Student: The target is a mycobacterial ricin B lectin domain-containing protein: MSGSPLMTRVCRALAAVSTMLGVAAFSAGTAHADGPIQLKSRMGDFCLDAPSGSWFTPIVINPCNGTDFQRWNLTPDGQLESVAFPGNCLSEPGESWVSHLQGCLNWFTQKWTIQPNGQVTGDLSGCLTVLGGPDPGTWVSTRFCDGNIDQGWDSVP

The starting minibinder is: SRREAAIAILEALIELQPDDLLREALEAVRNGGSKDEYEALYRRLYERAGQSGDPREMAIYRAAAFAIEQAAKAAQ

Predicted complex (target, then binder):
Amino acid sequence: MSGSPLMTRVCRALAAVSTMLGVAAFSAGTAHADGPIQLKSRMGDFCLDAPSGSWFTPIVINPCNGTDFQRWNLTPDGQLESVAFPGNCLSEPGESWVSHLQGCLNWFTQKWTIQPNGQVTGDLSGCLTVLGGPDPGTWVSTRFCDGNIDQGWDSVP
Amino acid sequence: SRREAAIAILEALIELQPDDLLREALEAVRNGGSKDEYEALYRRLYERAGQSGDPREMAIYRAAAFAIEQAAKAAQ
């Protein structure tokens, strides 16, 4: 019946309440995996797809195929740059339009956050949303964030 | 060039719909505005397009926004 006293050698207690920044999900938001990602819809095996580099061409979902048309570089500034069309970034559209590519200018329409809940939110508080489907070629836009599965995305290599 | 294309687009759009915002955009491109000035104009055009209930007006403001994008790319 002898308990060993626990030696409390606090040799380097981190006096450091160094910052509150390192603990939040924010640090996860900047620590992206190296290399491009696909954005896979939670509605099914469909990925965000840029069919051409033209701003007239809607961004869509298509069956996930791993091509550069479905691969995006998430930049440190929050842009999603198309791998297939370098220098072109995903743009948050106006209310009556669909998502499209825009020249990467680090503008307010090109700033995206991939949320832990799977929403991909723009700086204007819209959520990336599949407009129907899921079927090949279904258009994508932004809508008010309502938590529906058509706003759920998984980041996959 | 991208700047010349932007000027031509904005001039055509002003003929279709005379409008102070479109004239401001044209003047900025002609004077060689900064990237920040172009982003501010782009935001105003974006908002105007989003507030429009008329597809023709929406198309005009989106085309003007495209022109400003071209000018901004030329200024990079």

How does it sit?

Tutor: Every structure and binding outcome here is predicted by computation, not measured. The binder lays helices 3 and 4 across a site made mostly of loops. From helix 3, Glu39, Tyr42 and Arg43 gather around the target's Trp107 and Phe108, while Tyr46 reaches its Glu92 to Gly94 loop. From helix 4, Arg62 meets target Trp97, Phe66 meets target Trp55, and Glu69, Ala72 and Lys73 follow the target from Gln102 to Trp107. Each round alters the best design so far, called the reference.

Student: Binder Tyr42 hydrogen-bonds to target Gln102 and rests against Trp107 and Phe108. Should Y42E go into affinity maturation?

Tutor: No, it is predicted to undermine binding severely. No reliable pose emerges, probably because a charged glutamate cannot replace a ring between aromatic neighbours.

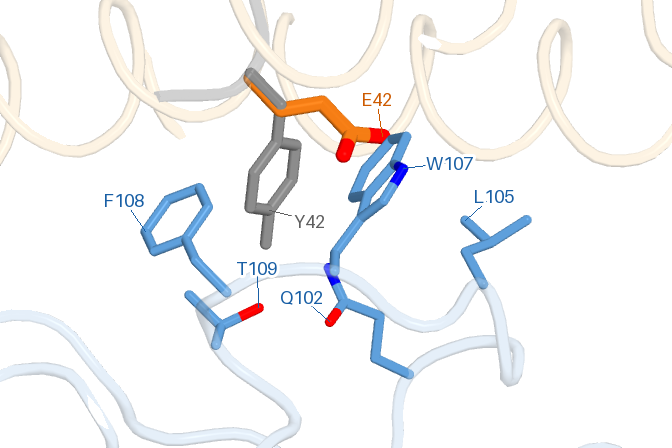
Y42E is overlaid on the earlier pose near target Gln102, Trp107 and Phe108, with the old side chain gray, the new orange and target residues blue. Here and below, any dashes link polar atoms that lie close in one sampled model; the text follows the consensus of the predictions, so the two can differ.

Student: Binder Ala5, in helix 1, and Ala49, in helix 3, make no stable target contact. Is A5L+A49V expected to bind more tightly or more loosely?

Tutor: More tightly in the prediction, so it becomes the reference. Val49 grazes target Ser96, and Leu5 has no lasting contact. That explains little, and neither change can be credited alone.

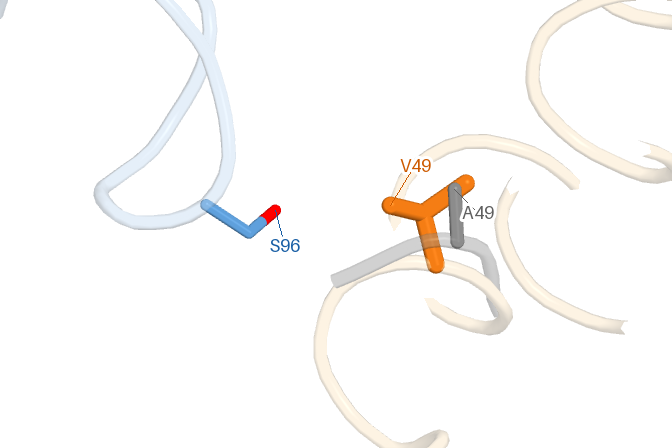
A49V is shown beside target Ser96.

Student: Does Y42S improve predicted affinity? It removes the ring lying against target Trp107 and Phe108.

Tutor: No, computed affinity drops sharply, and the binder cannot be placed with confidence. Serine keeps a hydroxyl but is presumably too short to reach target Gln102 or cover those rings.

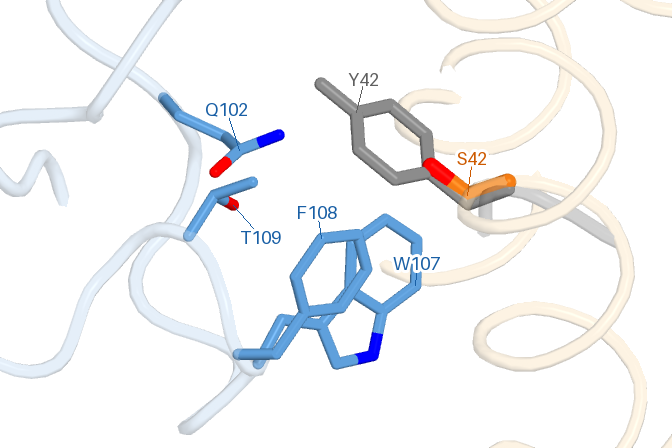
Y42S is overlaid on the earlier pose near target Gln102, Trp107 and Phe108.

Student: Binder Arg43 leans on target Phe108, while binder Glu69 touches target Gln102 and hydrogen-bonds to Trp55 and the Gly103 backbone. What does R43I+E69Q do to the modelled grip?

Tutor: It weakens the modelled grip greatly, leaving no dependable pose. Branched isoleucine may suit the helix poorly, or the glutamate's charge may matter; this round cannot separate them.

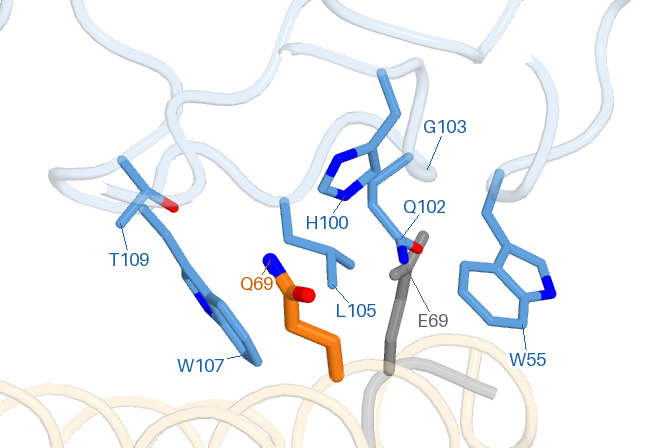
E69Q is shown with target Trp55, Gln102 and Gly103.

Student: Binder Tyr42 and Arg43 both touch target Phe108. Should Y42L+R43Y be carried forward?

Tutor: No, predicted binding is far poorer, with no trustworthy arrangement. A ring at 43 apparently cannot make up for losing one at 42, though either change could be doing harm.

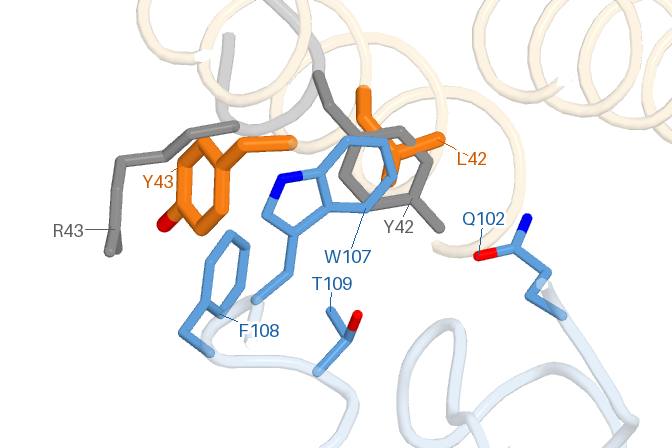
Y42L+R43Y is shown with target Gln102, Trp107 and Phe108.

Student: Binder Lys73 lies against target Gly103. Is K73L modelled as tighter or looser?

Tutor: It is modelled as tighter and becomes the reference. Leu73 touches both Gly103 and Leu105 on the target. The added nonpolar contact seems to outweigh two lost hydrogen bonds, from binder Glu69 to target Trp55 and from binder Gln76 to the target's Cys104 backbone.

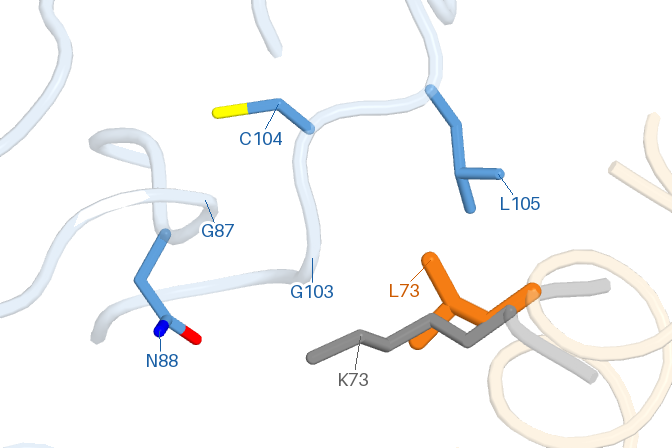
K73L is shown with target Gly103, Cys104 and Leu105.

Student: Binder Tyr42 hydrogen-bonds to target Gln102, as an amide also might. Does Y42Q raise the expected affinity?

Tutor: No, expected affinity falls steeply, and no convincing pose remains. A polar tip is probably insufficient without the broad aromatic face.

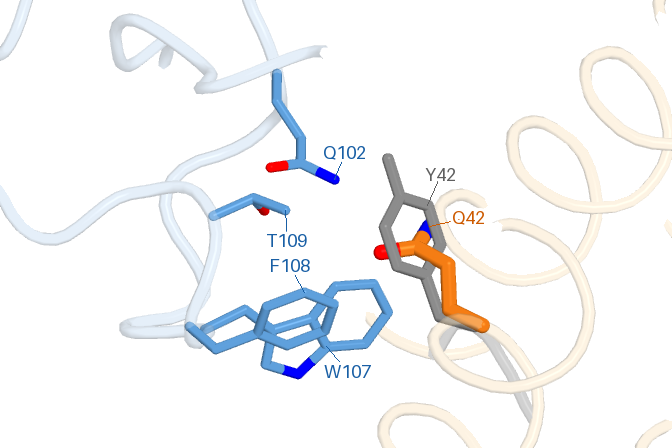
Y42Q is overlaid on the earlier pose near target Gln102, Trp107 and Phe108.

Student: In helix 3, binder Tyr38 just brushes target Trp107, as Val49 does target Ser96. Does Y38W+V49L weaken or strengthen the predicted grip?

Tutor: The predicted grip weakens. Trp38 still only skims target Trp107, while Leu49 settles against target Trp97. The contacts don't explain the loss or show which change causes it.

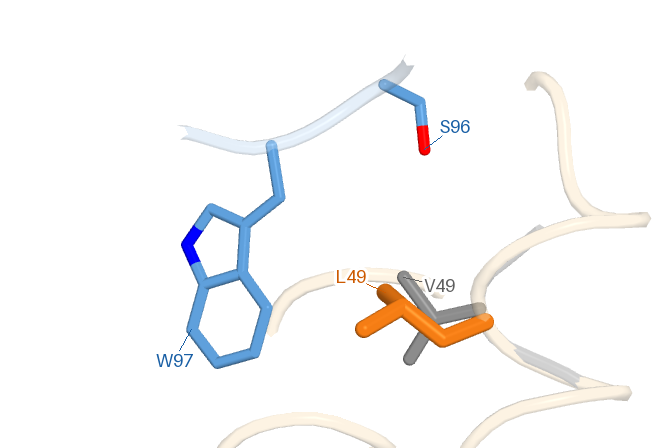
V49L is shown with target Ser96 and Trp97.

Student: Binder Glu69 now touches target Gln102 and hydrogen-bonds to the Gly103 backbone. Should E69R be kept?

Tutor: No, it is predicted to impair binding. Arg69 forms a salt bridge with target Glu95, hydrogen-bonds to Gln102 and touches Trp107. But binder Tyr42 switches from target Gln102 to Glu95, and binder Tyr46 loses target Glu92 and Pro93. The new contacts seem to come at the cost of unsettling both tyrosines.

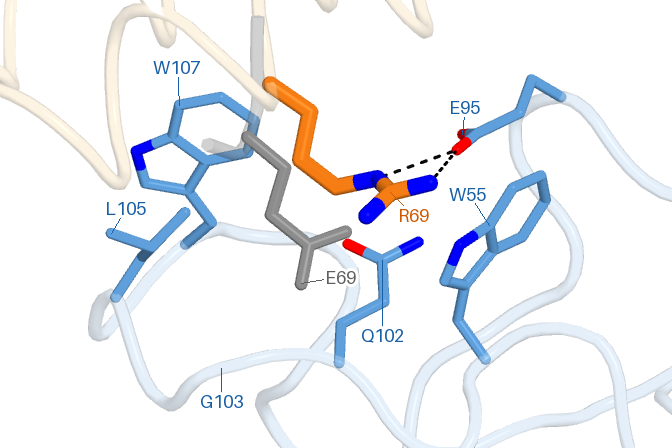
E69R is shown with target Glu95, Gln102 and Trp107.

Student: E69L puts a nonpolar side chain in place of that glutamate beside target Gln102 and Gly103. Is computed binding tighter or looser?

Tutor: Computed binding is much looser. Leu69 rests on target Gln102 and Trp107, but its side chain cannot hydrogen-bond. Binder Tyr42 again loses target Gln102, and Tyr46 loses target Glu92 and Pro93, suggesting that the glutamate helps align the interface.

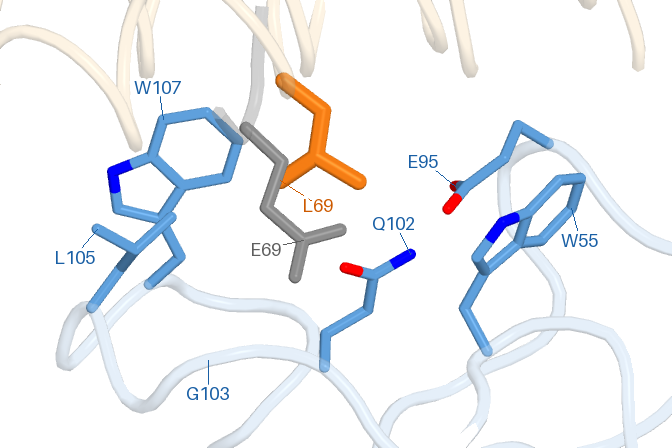
E69L is shown with target Gln102, Gly103 and Trp107.

Student: Binder Lys35, in helix 3, lightly touches target Trp107, and binder Ala72 nestles against target Leu105 and Trp107. Does K35F+A72M improve modelled affinity?

Tutor: No, modelled affinity drops a long way, and the placement becomes uncertain. Methionine may overfill the alanine's space, although the phenylalanine could also be responsible.

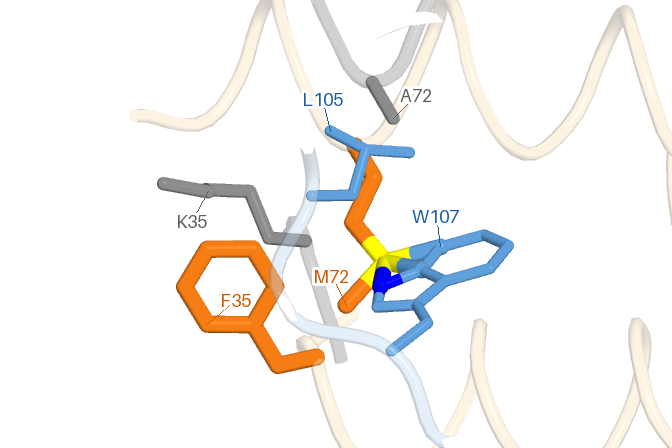
K35F+A72M is shown with target Leu105 and Trp107.

Student: Binder Arg43 contacts target Phe108, and Val49 grazes target Ser96. How does R43F+V49L affect the expected grip?

Tutor: The expected grip is far weaker. Phe43 and Leu49 keep those contacts, but binder Tyr42 and Tyr46 both lose target Phe108, and Tyr46 loses its bond to target Glu92. The new ring may compete with the tyrosines, though its effect isn't isolated.

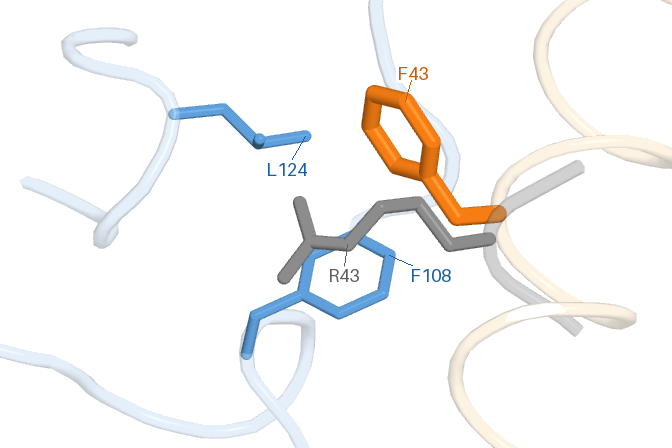
R43F is shown with target Phe108 and Leu124.

Student: Binder Tyr46 hydrogen-bonds to the target backbone from Glu92 to Gly94 and sits among Pro93, Phe108, Thr109 and Leu124. Does Y46N belong in affinity maturation?

Tutor: No, binding is predicted to suffer badly. Asn46 holds no stable contact, probably being too short and polar for this patch. Binder Glu69 regains its bond to target Trp55, but that doesn't compensate.

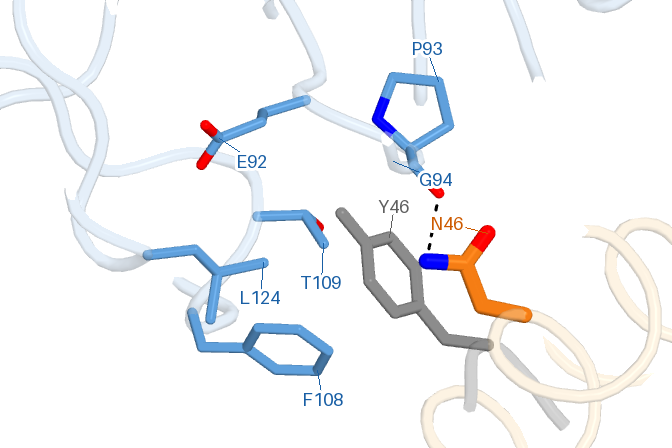
Y46N is shown with target Pro93, Phe108 and Leu124.

Student: Binder Ala65, in helix 4, has no persistent target contact. Is A65E predicted to bind more tightly or more loosely?

Tutor: More tightly, by the prediction, making it the new reference. Glu65 has no persistent contact either, but hydrogen bonds appear from binder Arg62 to target Ser96 and from binder Glu69 to target Trp55. The effect may be indirect, perhaps through positioning Arg62 one helical turn away.

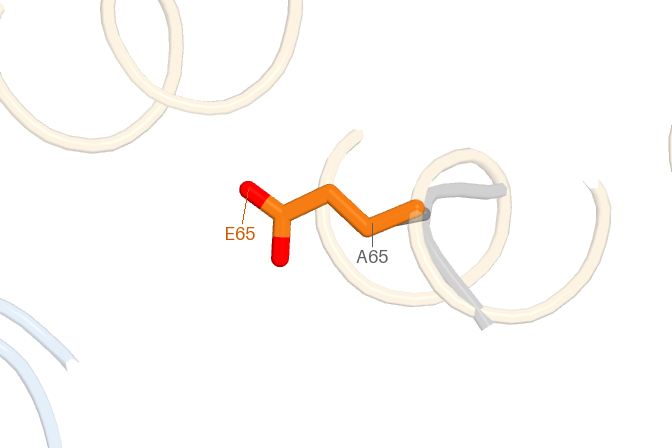
A65E is shown with no target residue close enough to draw.

Student: Binder Tyr46 now bonds to the target backbone at Glu92 and Gly94. Does removing its hydroxyl with Y46F improve computed affinity?

Tutor: No, computed affinity is about steady, so the reference stays. Phe46 fits against target Pro93, Gly94, Phe108, Thr109 and Leu124, although the hydroxyl's bonds go, as does binder Glu69's bond to target Trp55. Set beside Y46N, this suggests the ring does most of the work.

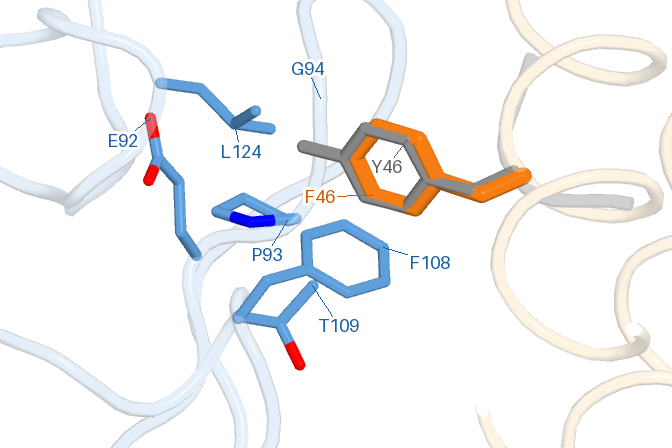
Y46F is shown with target Pro93, Gly94, Phe108 and Leu124.

Student: Binder Glu69 hydrogen-bonds to target Trp55 and touches Gln102 in the reference. Does E69K strengthen or weaken the modelled grip?

Tutor: The modelled grip weakens drastically. Lys69 forms a salt bridge with target Glu95 and still touches Gln102, yet the binder's tyrosines lose the same contacts as with arginine or leucine here. Replacing the glutamate again seems to shift how the binder sits.

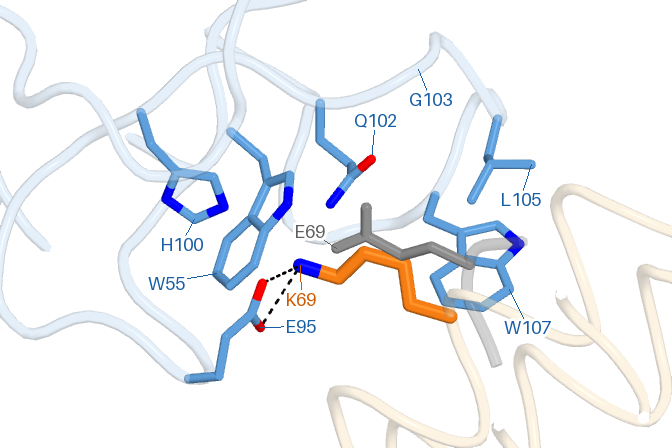
E69K is shown with target Trp55, Glu95 and Gln102.

Student: Binder Ala72 sits against target Leu105 and Trp107. Should A72Y go forward?

Tutor: No, it is expected to damage binding heavily. Tyr72 keeps both neighbours, and binder Arg62, Phe66 and Glu69 gain contacts with target Pro93, Phe56 and Leu105, respectively. However, binder Lys35 loses target Leu105, and binder Glu39 loses target Phe108. The bulky ring plausibly levers part of helix 3 away.

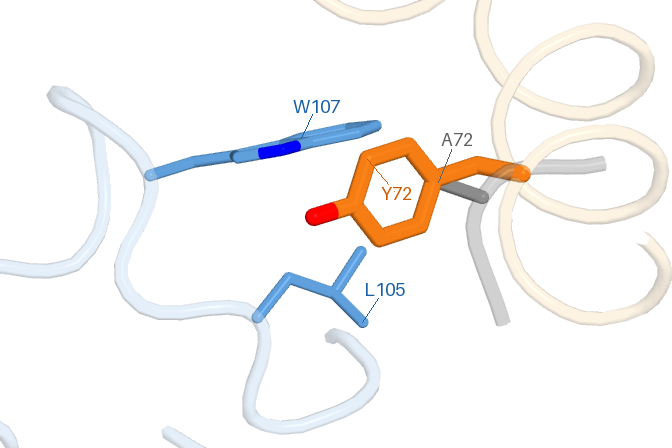
A72Y is shown with target Leu105 and Trp107.

Student: Binder Val49 makes glancing contact with target Ser96. Is V49T expected to be tighter or looser?

Tutor: Neither; it is predicted to bind about as well, and valine stays. Thr49 has a similar shape and the same faint contact, so its hydroxyl probably matters little.

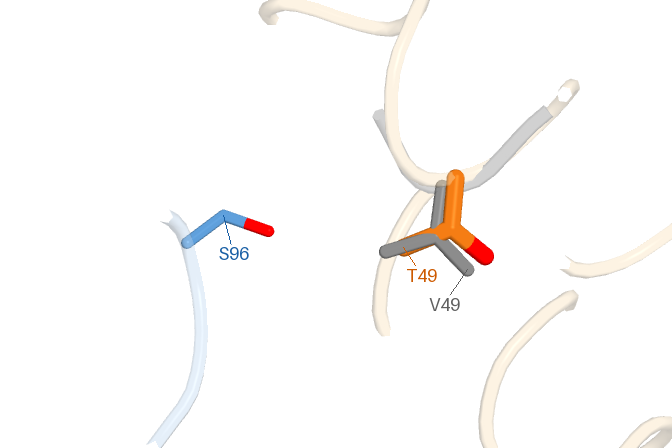
V49T is shown beside target Ser96.

Student: Which design ranks highest overall?

Tutor: The one carrying A5L+A49V+A65E+K73L, which has a confidently modelled interface and is predicted to bind far better than the start: SRRELAIAILEALIELQPDDLLREALEAVRNGGSKDEYEALYRRLYERVGQSGDPREMAIYRAAEFAIEQAALAAQ

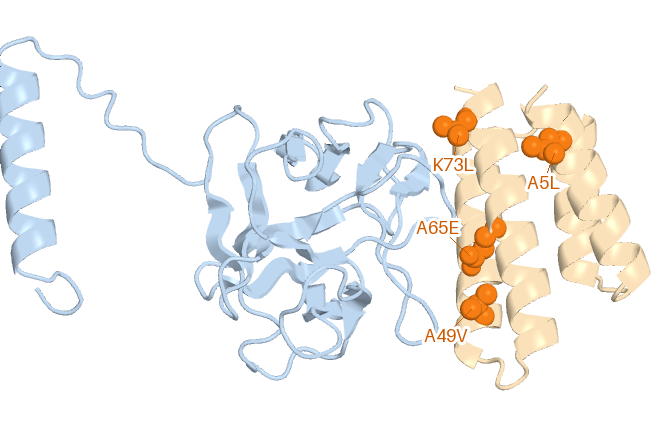
The final complex is shown with the target pale blue, the binder pale orange and side chains that differ from the start as orange spheres.

Student: What does this target want from a binder?

Tutor: The predictions favor two aromatic side chains on helix 3. One is Tyr42, lying against target Trp107 and Phe108 while bonding to Gln102. The other is tyrosine or phenylalanine at 46, among target Pro93, Phe108 and Leu124. On helix 4, they favor glutamate at 69 beside target Gln102, a small alanine at 72, and leucine at 73 against target Leu105. Away from the main contacts, they favor binder Glu65 and the pairing of Leu5 with Val49, where threonine also serves at 49.

They argue against losing either ring, adding bulk at 72, or replacing binder Glu69 with a positive or nonpolar residue, even for a new salt bridge. Keeping binder Arg43 is prudent, though its replacements appear only alongside other changes. New contacts tend not to pay when they disturb the hold of helix 3 on the target.